The target was ArcR, a putative HTH-type transcriptional regulator from Halobacteria. Its site was a largely helical surface bordered by loops, and the binder was a nanobody of 113 residues. All structures and effects on binding described here were predicted by computation, and none was measured in a laboratory.

The target sequence was: MTTDRTRDGVKTTERSFELVEHIQRRDGATLAELVSEFGLAKSTVYKHLSTLESHGYLEKEGEQYHVGLKFHHHGEYARLRKRGYRLAGRTVRDLAERTDEEADFVVENDGRTITVYESYHPKNSYREDLFATTSDLSHSGTYYHMHCTAAGKALLAELPDDRVEVVIERWGLPAHTENTITDRTALEDDLSLTRERGYAVAEEEYVDGLCAVGVAVSNPDGSPLGALGMSVPTYRRESEGLETEAAAVVIEAARDLETAIEADGGTGPRS

The starting nanobody sequence was: DVQLVESGGGLVQPGGSLRLSCAASESISSFKSMAWYRQGPGEQRELVAVIFDNNQAVYADSVKGRFTISRDNAKNMVYLLMSNLRPEDTAVYYCNRLKRLPWGQGTQVTVSS

Backbone model:
């Protein structure tokens, strides 16, 4: 972290992003509500909203502003622009089809993971059953704390200790369940085990009833590209062999993906 | 296409050792993984161990510390060294490429109580 978030930035740009994020959290907001909540002059808030609307980043429906589809345009470009991301999308689909479980590919961004691809078997509706208390039925484009998901922990295990410290200082270790690791020493122990065995495990650490395995995917230069994850509801994990088989399949998929990325580069050694 | 032939099973006393072998009809050097499975009487086939092309291995908890998987790419062979065998290890043992290949006949391991 070389730039302090409380230091210099372009204040008008920061304000626009804060307004967009707030509008999304509220599922829409009026000009009056935003003026009240931000403590800014009405003309100032209105100028931000009208500028964002004129470029397609907000949409006005009656009195309410909503997040506009211009963000979708940029989001689709962002997740398709890297060949490694595109190849990861195929890998996620293949994993889900092969295992009949939910698979995803996540990328680290600003000390959290963002889900780039997800796939699951259509008959597995456990997302709605297990996530009935959440407002998010889709994981694509969703941010997660890194300490409480298997894929996030797999990425943390690949980071230098000083980068892990920055993540913890930035986002904390908030509890999501009774099983969430909220202690720094306990997290380091879990990351050490993750490094030793080559995969991360989350045992109901993000949401009750969900277990997961995660494996980091590396660029040819050894830096992390992202991580593959596979989730299994606890009620289907009764077999003692399921975690081991899940780990084996995800590790193989991660290594296949790494090989495909390197091969397309055309100049790296193969081994 | 690729055929796998398991061997090395037999009858052994509790606490004994066996070494299972898996011969592949083609080169295994390009395979990212090779695995051993087992199926006990009336049970589902379960993953016992997997070895990857970098020689990293993953084991089921029930066999960790007792079994060792290895591969010899030059001989197109995969091995499972089983130590400190228990009656619950009694099963037909199969090798595979994480279920990507047809199953062979397997090799019977019987640990007498």
């Amino acid at each position: 972290m070389t730039t302090d978030r409380t230091r210099d930035g372009v204040k008008t740009t920061e304000r626009s992003f804060e307004l967009v994020e707030h509008i999304q959290r509220r599922d829409g907001a009026t000009l009056a509500e935003l003026v009240s909540e931000f403590g800014l002059a009405k003309s100032t808030v209105y100028k931000h909203l009208s500028t964002l609307e004129s470029h397609g980043y907000l949409e006005k429906e009656g009195e309410q502003y909503h997040v506009g589809l211009k963000f979708h345009h940029h989001g689709e470009y962002a997740r398709l622009r890297k060949r490694g991301y595109r190849l990861a999308g195929r890998t996620v689909r293949d994993l889900a089809e092969r295992t009949d479980e939910e698979a995803d590919f996540v990328v680290e961004n600003d000390g959290r993971t963002i889900t780039v691809y997800e796939s699951y078997h259509p008959k597995n509706s456990y997302r709605e059953d297990l996530f009935a208390t959440t407002s998010d039925l889709s994981h694509s484009g969703t941010y997660y704390h890194m300490h409480c998901t298997a894929a996030g922990k797999a990425l943390l295990a690949e980071l230098p200790d000083d980068r892990v410290e920055v993540v913890i200082e930035r986002w904390g270790l908030p509890a999501h369940t009774e099983n969430t690791i909220t202690d720094r020493t306990a997290l380091e122990d879990d990351l050490s085990l993750t490094r030793e065995r080559g995969y991360a495990v989350a045992e109901e650490e993000y949401v009750d009833g969900l277990c997961a395995v995660g494996v980091a995917v590396s660029n040819p230069d050894g830096s992390p590209l992202g991580a593959l994850g596979m989730s299994v509801p606890t009620y289907r994990r009764e077999s003692e062999g399921l975690e081991t088989e899940a780990a084996a399949v995800v590790i193989e998929a991660a290594r296949d993906l790494e090989t495909a990325i390197e091969a397309d580069g055309g100049t790296g050694p193969r081994s | 296409d690729v055929q796998l032939v398991e061997s090395g099973g037999g009858l052994v006393q509790p606490g004994g050792s066996l070494r299972l072998s898996c011969a592949a009809s083609e080169s295994i050097s390009s395979f990212k993984s090779m695995a051993w499975y087992r199926q006990g009487p009336g049970e589902q086939r379960e993953l016992v161990a997997v070895i990857f092309d970098n020689n990293q291995a993953v084991y089921a908890d029930s066999v960790k510390g007792r079994f060792t998987i290895s591969r010899d790419n030059a001989k197109n062979m995969v091995y499972l060294l089983m130590s400190n065998l228990r009656p619950e290890d009694t099963a037909v043992y199969y090798c595979n490429r994480l279920k990507r290949l047809p199953w062979g006949q397997g090799t019977q391991v019987t640990v007498s109580s």

Residues are numbered sequentially along each chain, without an antibody numbering scheme. One target helix supplied most of the site, with nonpolar A247, A248, V249 and I251 lying between T244 and E245 at one end and E252, R255, D256 and T259 at the other. Target residues R98, T99 and R197 to Y199 lay nearby.

The first candidate carried R100K in CDR3. The binder's R100 had formed salt bridges with target E252 and D256, while lying near the like charge of target R98. Computed binding was essentially unchanged, and the starting design was retained. The lysine paired with target E245 instead, so the electrostatic gains and losses may have cancelled.

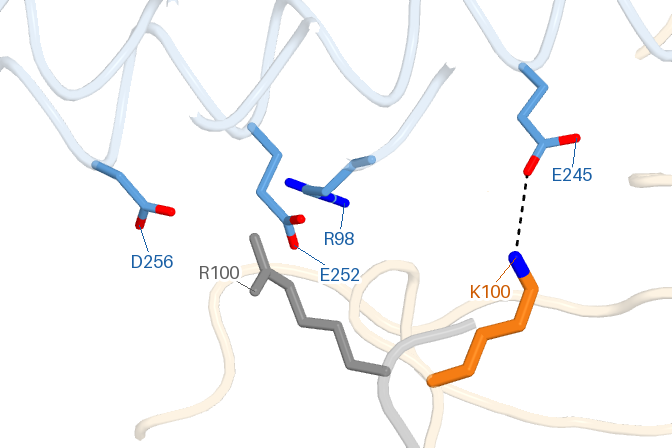
R100K is shown with the old side chain in gray, the new one in orange, and target R98, E245, E252 and D256 in blue. Here and below, any dashes link polar atoms that lie close in one sampled model; a bond that most other predictions lack is treated as absent in the text.

The mutation D53E lengthened a CDR2 side chain that had formed a salt bridge with target R255. Computed binding went down. The candidate could not be placed reliably on the target, so its contacts offered no explanation, although with the charge preserved, the extra methylene may have been hard to accommodate.

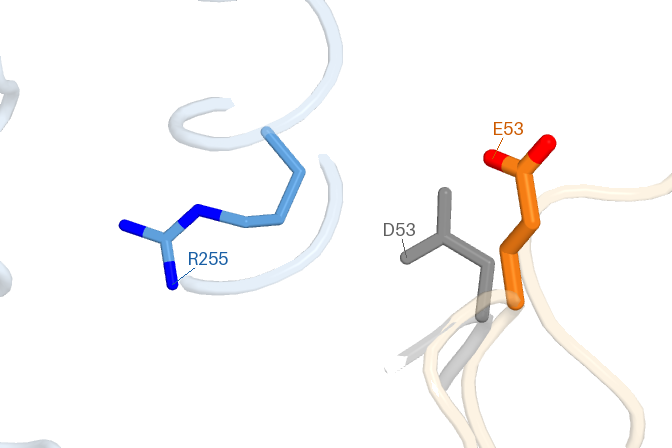
D53E is shown beside target R255.

Also in CDR2, F52Q replaced an aromatic ring that had rested against target A248, I251 and E252. Computed binding went down sharply, and no dependable pose emerged. Glutamine is smaller and polar, and was probably a poor substitute for phenylalanine over this largely nonpolar patch.

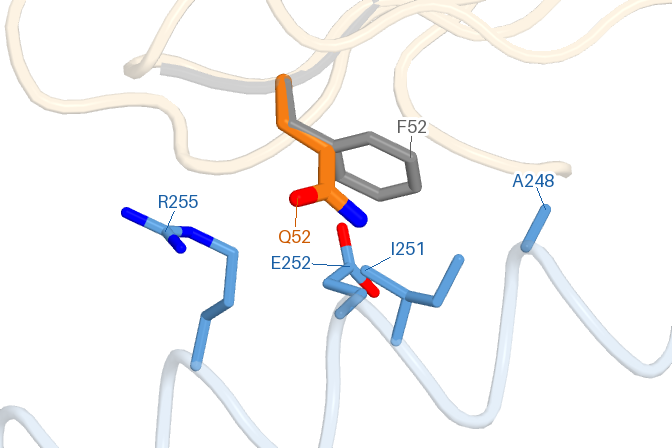
F52Q is overlaid on the earlier design's pose, with target A248, I251, E252 and R255.

The next candidate, V58L, enlarged a CDR2 residue whose only partner had been target Y199. Computed binding went up, making this the best design so far. The leucine kept Y199 and also reached target T244, A247 and A248, suggesting that it filled space between loop and helix that valine had left open. Elsewhere, binder Y37 gained a hydrogen bond to target E245 and binder L98 met target V249, while binder K32 and F52 lost contact with target T259 and E252, respectively.

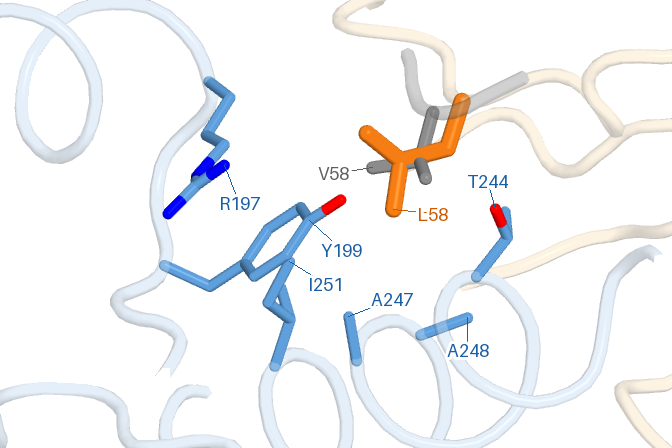
V58L is shown among target R197, Y199, T244, A247, A248 and I251.

On this background, S33E in CDR1 was combined with F52Y. The serine had made a hydrogen bond to target E252, and the phenylalanine had covered target A248 and I251. Computed binding fell steeply, leaving no trustworthy model of the complex. A glutamate beside E252 could have been repelled, and the tyrosine hydroxyl could have been costly to bury, but the two effects could not be separated.

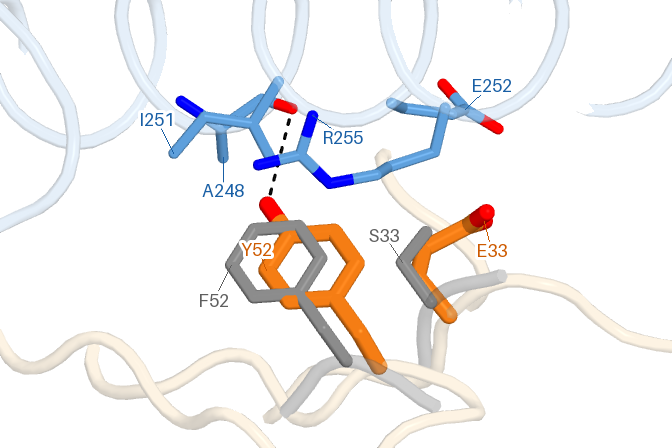
S33E and F52Y are shown with target A248, I251, E252 and R255.

Another pair joined F31I in CDR1 to R100S. Binder F31 had made no consistent contact with the target, whereas R100 had paired with target E252 and pressed against the positively charged target R98. Computed binding went up, and both mutations were carried forward. Neither new residue held a steady contact, but binder K32 shifted from target R255 to E252 and formed a salt bridge with D256, and binder K99 came against target T99. Relief of repulsion near R98 and a resettling of CDR1 were both plausible, and neither mutation could be credited alone.

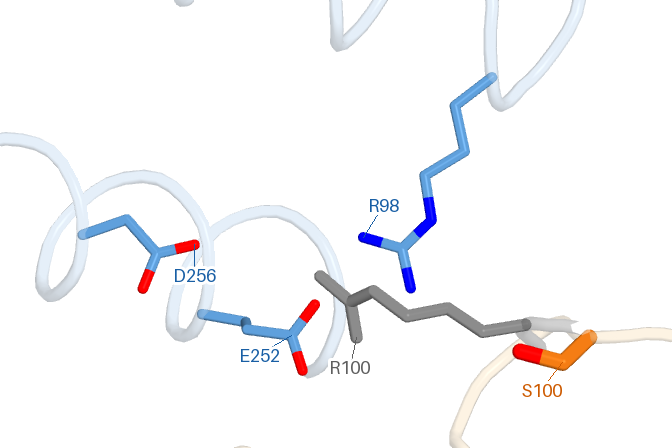
R100S is shown with target R98, E252 and D256.

The mutation K32R then altered the CDR1 lysine that lay against target E252 and paired with D256. Computed binding went up, and this candidate became the best design so far. The arginine preserved both interactions, packed along target R255 and D256, and made hydrogen bonds to the R255 backbone and to T259. Its broad guanidinium group can serve several acceptors at once, which probably outweighed the loss of a hydrogen bond between binder N54 and target R255.

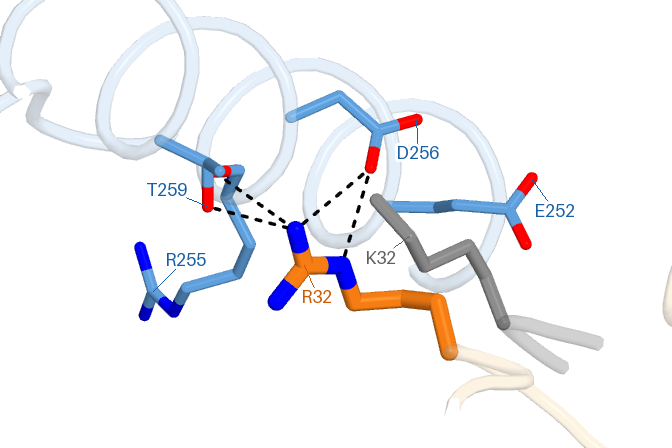
K32R is shown with target E252, R255, D256 and T259.

In CDR2, N54D placed a negative charge where the asparagine now had no regular partner on the target. Computed binding stayed level, and the mutation was not kept. The aspartate formed a salt bridge with target R255, and binder Q56 gained a hydrogen bond to the same residue. Charged groups give up favorable contacts with water when they pair, which may have offset the gain.

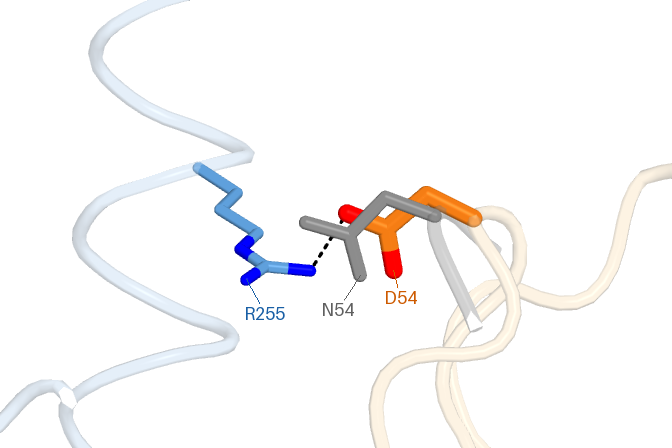
N54D is shown next to target R255.

The same N54D mutation was next paired with S33A, which removed the binder hydroxyl that had bonded to target E252. There was no appreciable change in computed binding, and neither mutation was adopted. D54 again paired with target R255, while the alanine only grazed E252. Since N54D alone had been neutral, the serine's hydrogen bond appeared to contribute little.

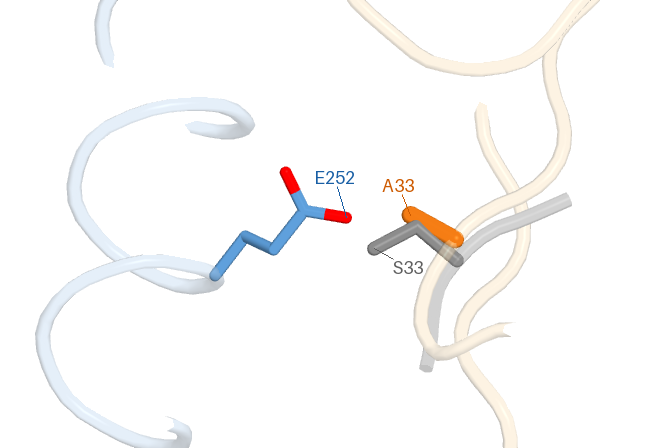
S33A, one of the two mutations, is shown with target E252.

With R32L, a branched nonpolar side chain replaced the binder arginine that had engaged target E252, R255, D256 and T259. Computed binding went down by a wide margin. The leucine still lay against E252 and D256, but its side chain could offer neither a salt bridge nor hydrogen bonds. Binder D53 regained its salt bridge to target R255, which apparently could not compensate for placing a hydrocarbon beside two acids.

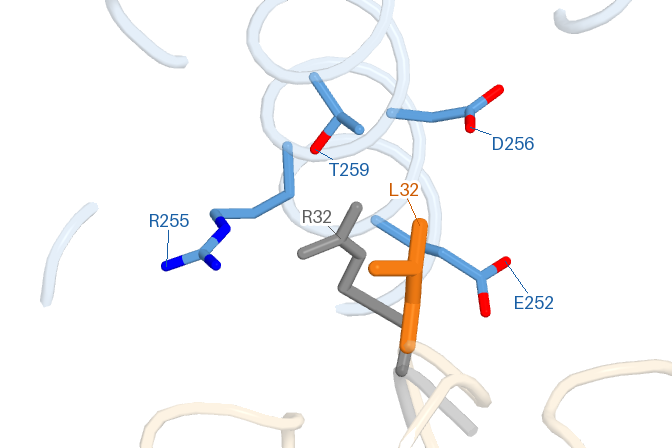
R32L is shown with target E252, R255, D256 and T259.

In CDR3, L98E changed a residue that had packed against target A248, V249 and E252 and used its backbone to hydrogen bond with target R98. The result was a large drop in computed binding. The glutamate lost these contacts and sat near the negative charge of E252, so lost packing and repulsion probably acted together. The contacts of binder Y37 with target E245 and of binder K99 with target T99 also disappeared.

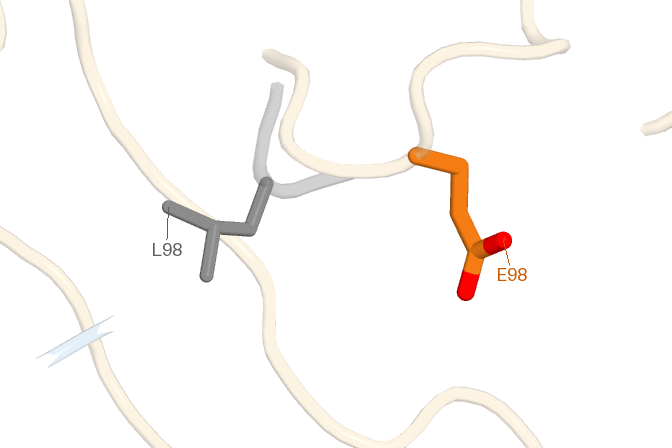
L98E is shown with the old binder overlaid on the new pose, where no target residue is near enough to be drawn.

The neighboring mutation K99I removed the charge from a binder residue that had leaned on target T99 and V249. Computed binding held steady, so the lysine stayed. The isoleucine touched target E245 and V249, while binder S62 lost a hydrogen bond to target E240. In this design the lysine may have served mainly through its hydrocarbon stem, a role that isoleucine could also fill.

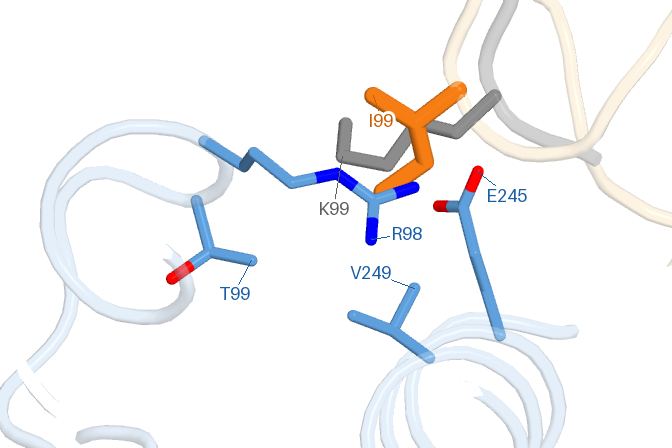
K99I is shown with target R98, T99, E245 and V249.

The mutation S33A was then examined alone, deleting the hydroxyl that bonded to target E252. Computed binding remained about the same, and the serine was retained. The alanine made only marginal contact with E252, binder Q56 gained a hydrogen bond to target R255, and binder K99 left target T99. This supported the inference that the hydroxyl was dispensable, at least when the side chain stayed small.

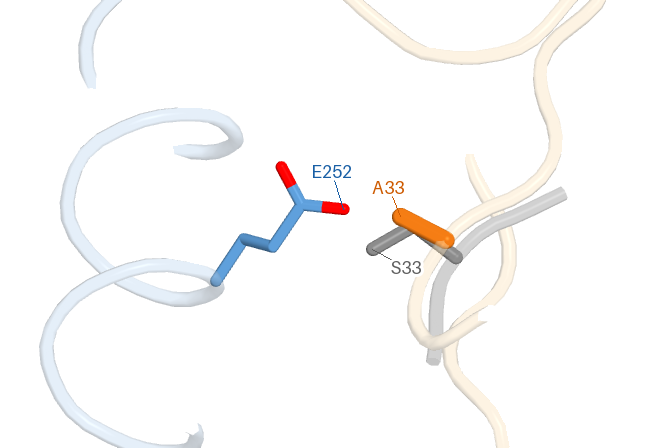
S33A is shown beside target E252.

A further candidate combined N54D with Q56M in CDR2. The asparagine had lacked a stable contact, and the glutamine had only brushed target R197, G198 and I251. Computed binding hardly moved, leaving the best design so far in place. D54 formed its salt bridge with target R255, and the methionine skimmed R255 and the glutamine's three neighbors, suggesting that both positions were peripheral.

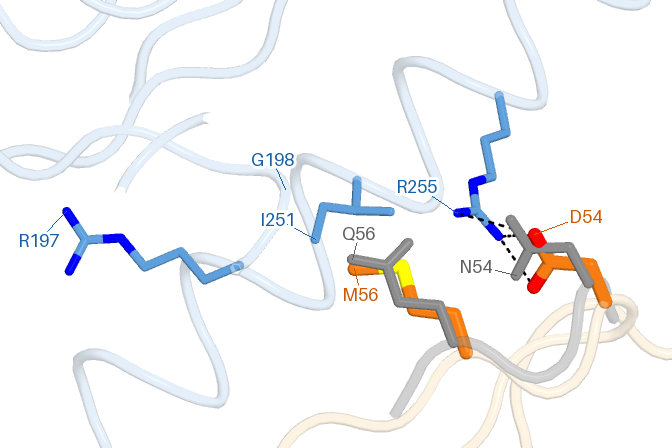
N54D and Q56M are shown with target R197, G198, I251 and R255.

On its own, Q56M replaced the same glutamine, with its light contacts to target R197, G198 and I251. Computed binding went neither up nor down to any clear degree, and the mutation was set aside. The methionine did settle against I251, but a nonpolar contact at the edge of the interface may have buried too little surface to matter.

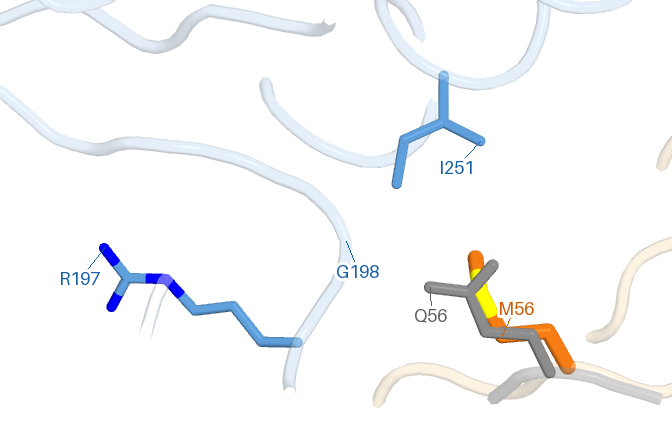
Q56M is shown with target R197, G198 and I251.

Two CDR3 mutations, L98K and K99E, were introduced together. The leucine had covered target A248, V249 and E252 and bonded through its backbone to target R98, while the lysine had touched target T99 and V249. Computed binding went down substantially. Binder K98 formed a salt bridge with E252, but lay near the positive target R98 and no longer covered A248 or V249, and binder E99 found no lasting partner. Hydrogen bonds from binder S33 to target E252 and from binder Y37 to target E245 were lost as well. In light of L98E, removing the leucine was a likely cause, although the charge reversal at position 99 may have contributed.

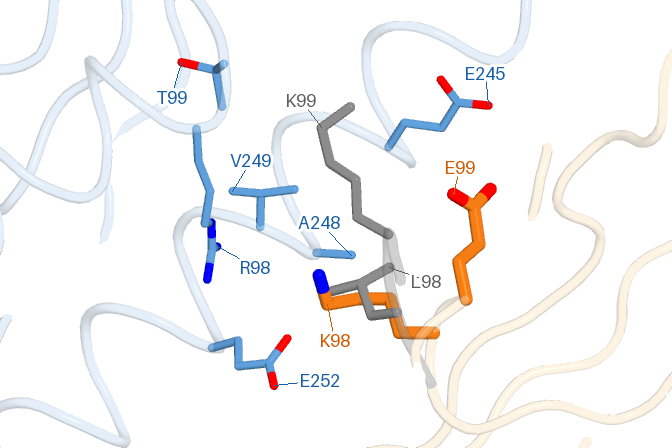
L98K and K99E are shown with target R98, T99, E245, A248, V249 and E252.

The mutation V50I added one carbon to a CDR2 side chain seated against target A248. Computed binding dropped sharply. The isoleucine still touched A248, but binder L58 lost target A247 and binder K99 lost target T99. These modest changes did not fully explain so large an effect, though they suggested that a snug fit had been pushed apart.

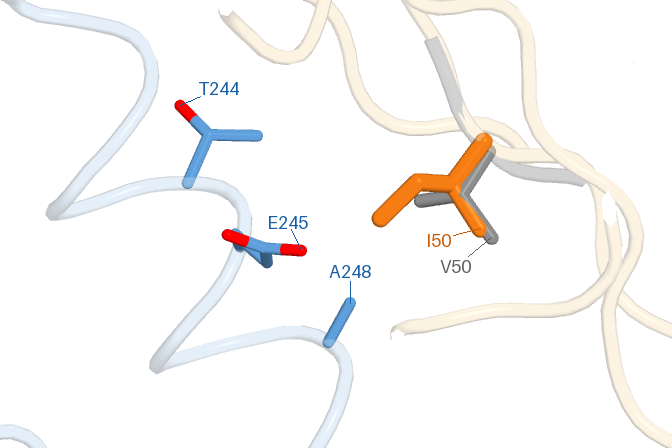
V50I is shown with target T244, E245 and A248.

The best design overall was therefore the one produced by K32R, which also carried F31I, V58L and R100S. Its computed binding was far above that of the starting nanobody, and its interface was predicted with confidence.

Its sequence was: DVQLVESGGGLVQPGGSLRLSCAASESISSIRSMAWYRQGPGEQRELVAVIFDNNQALYADSVKGRFTISRDNAKNMVYLLMSNLRPEDTAVYYCNRLKSLPWGQGTQVTVSS

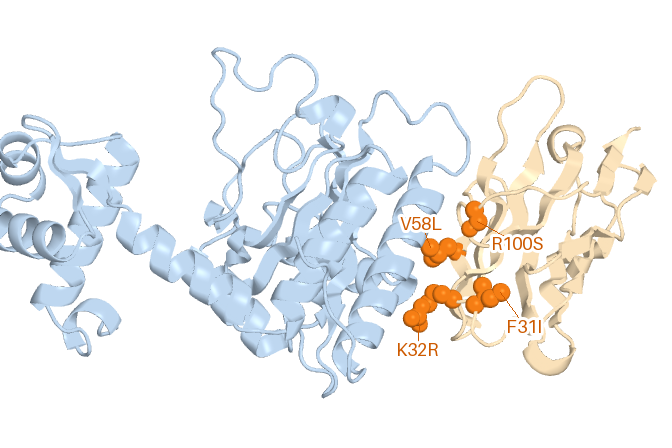
The whole final complex is shown with the target in pale blue, the binder in pale orange, and the side chains that differ from the start as orange spheres.

Taken together, the predictions favored a closely fitted nonpolar center around target A248. On the binder, this meant phenylalanine at 52 over A248 and I251, leucine at 58 spanning Y199 and the helix, leucine at 98 over A248 and V249, and valine in preference to the larger isoleucine at 50. At the polar end of the helix, they favored arginine at binder position 32, able to pair with target D256 while bonding to T259 and the R255 backbone. Binder Y37, L47, Y59 and S62 added contacts around target E240, T244 and E245, but were never varied. Serine at binder position 100 was favored in combination with isoleucine at 31, possibly because it removed a positive charge near target R98.

Binder positions 33, 54, 56 and 99 tolerated alanine, aspartate, methionine and isoleucine, respectively, without predicted benefit, even where a new salt bridge appeared. The changes that the predictions argued against were extra length at 50 or 53, glutamine at 52, leucine at 32, the pairing of S33E with F52Y, and a charge in place of the leucine at 98.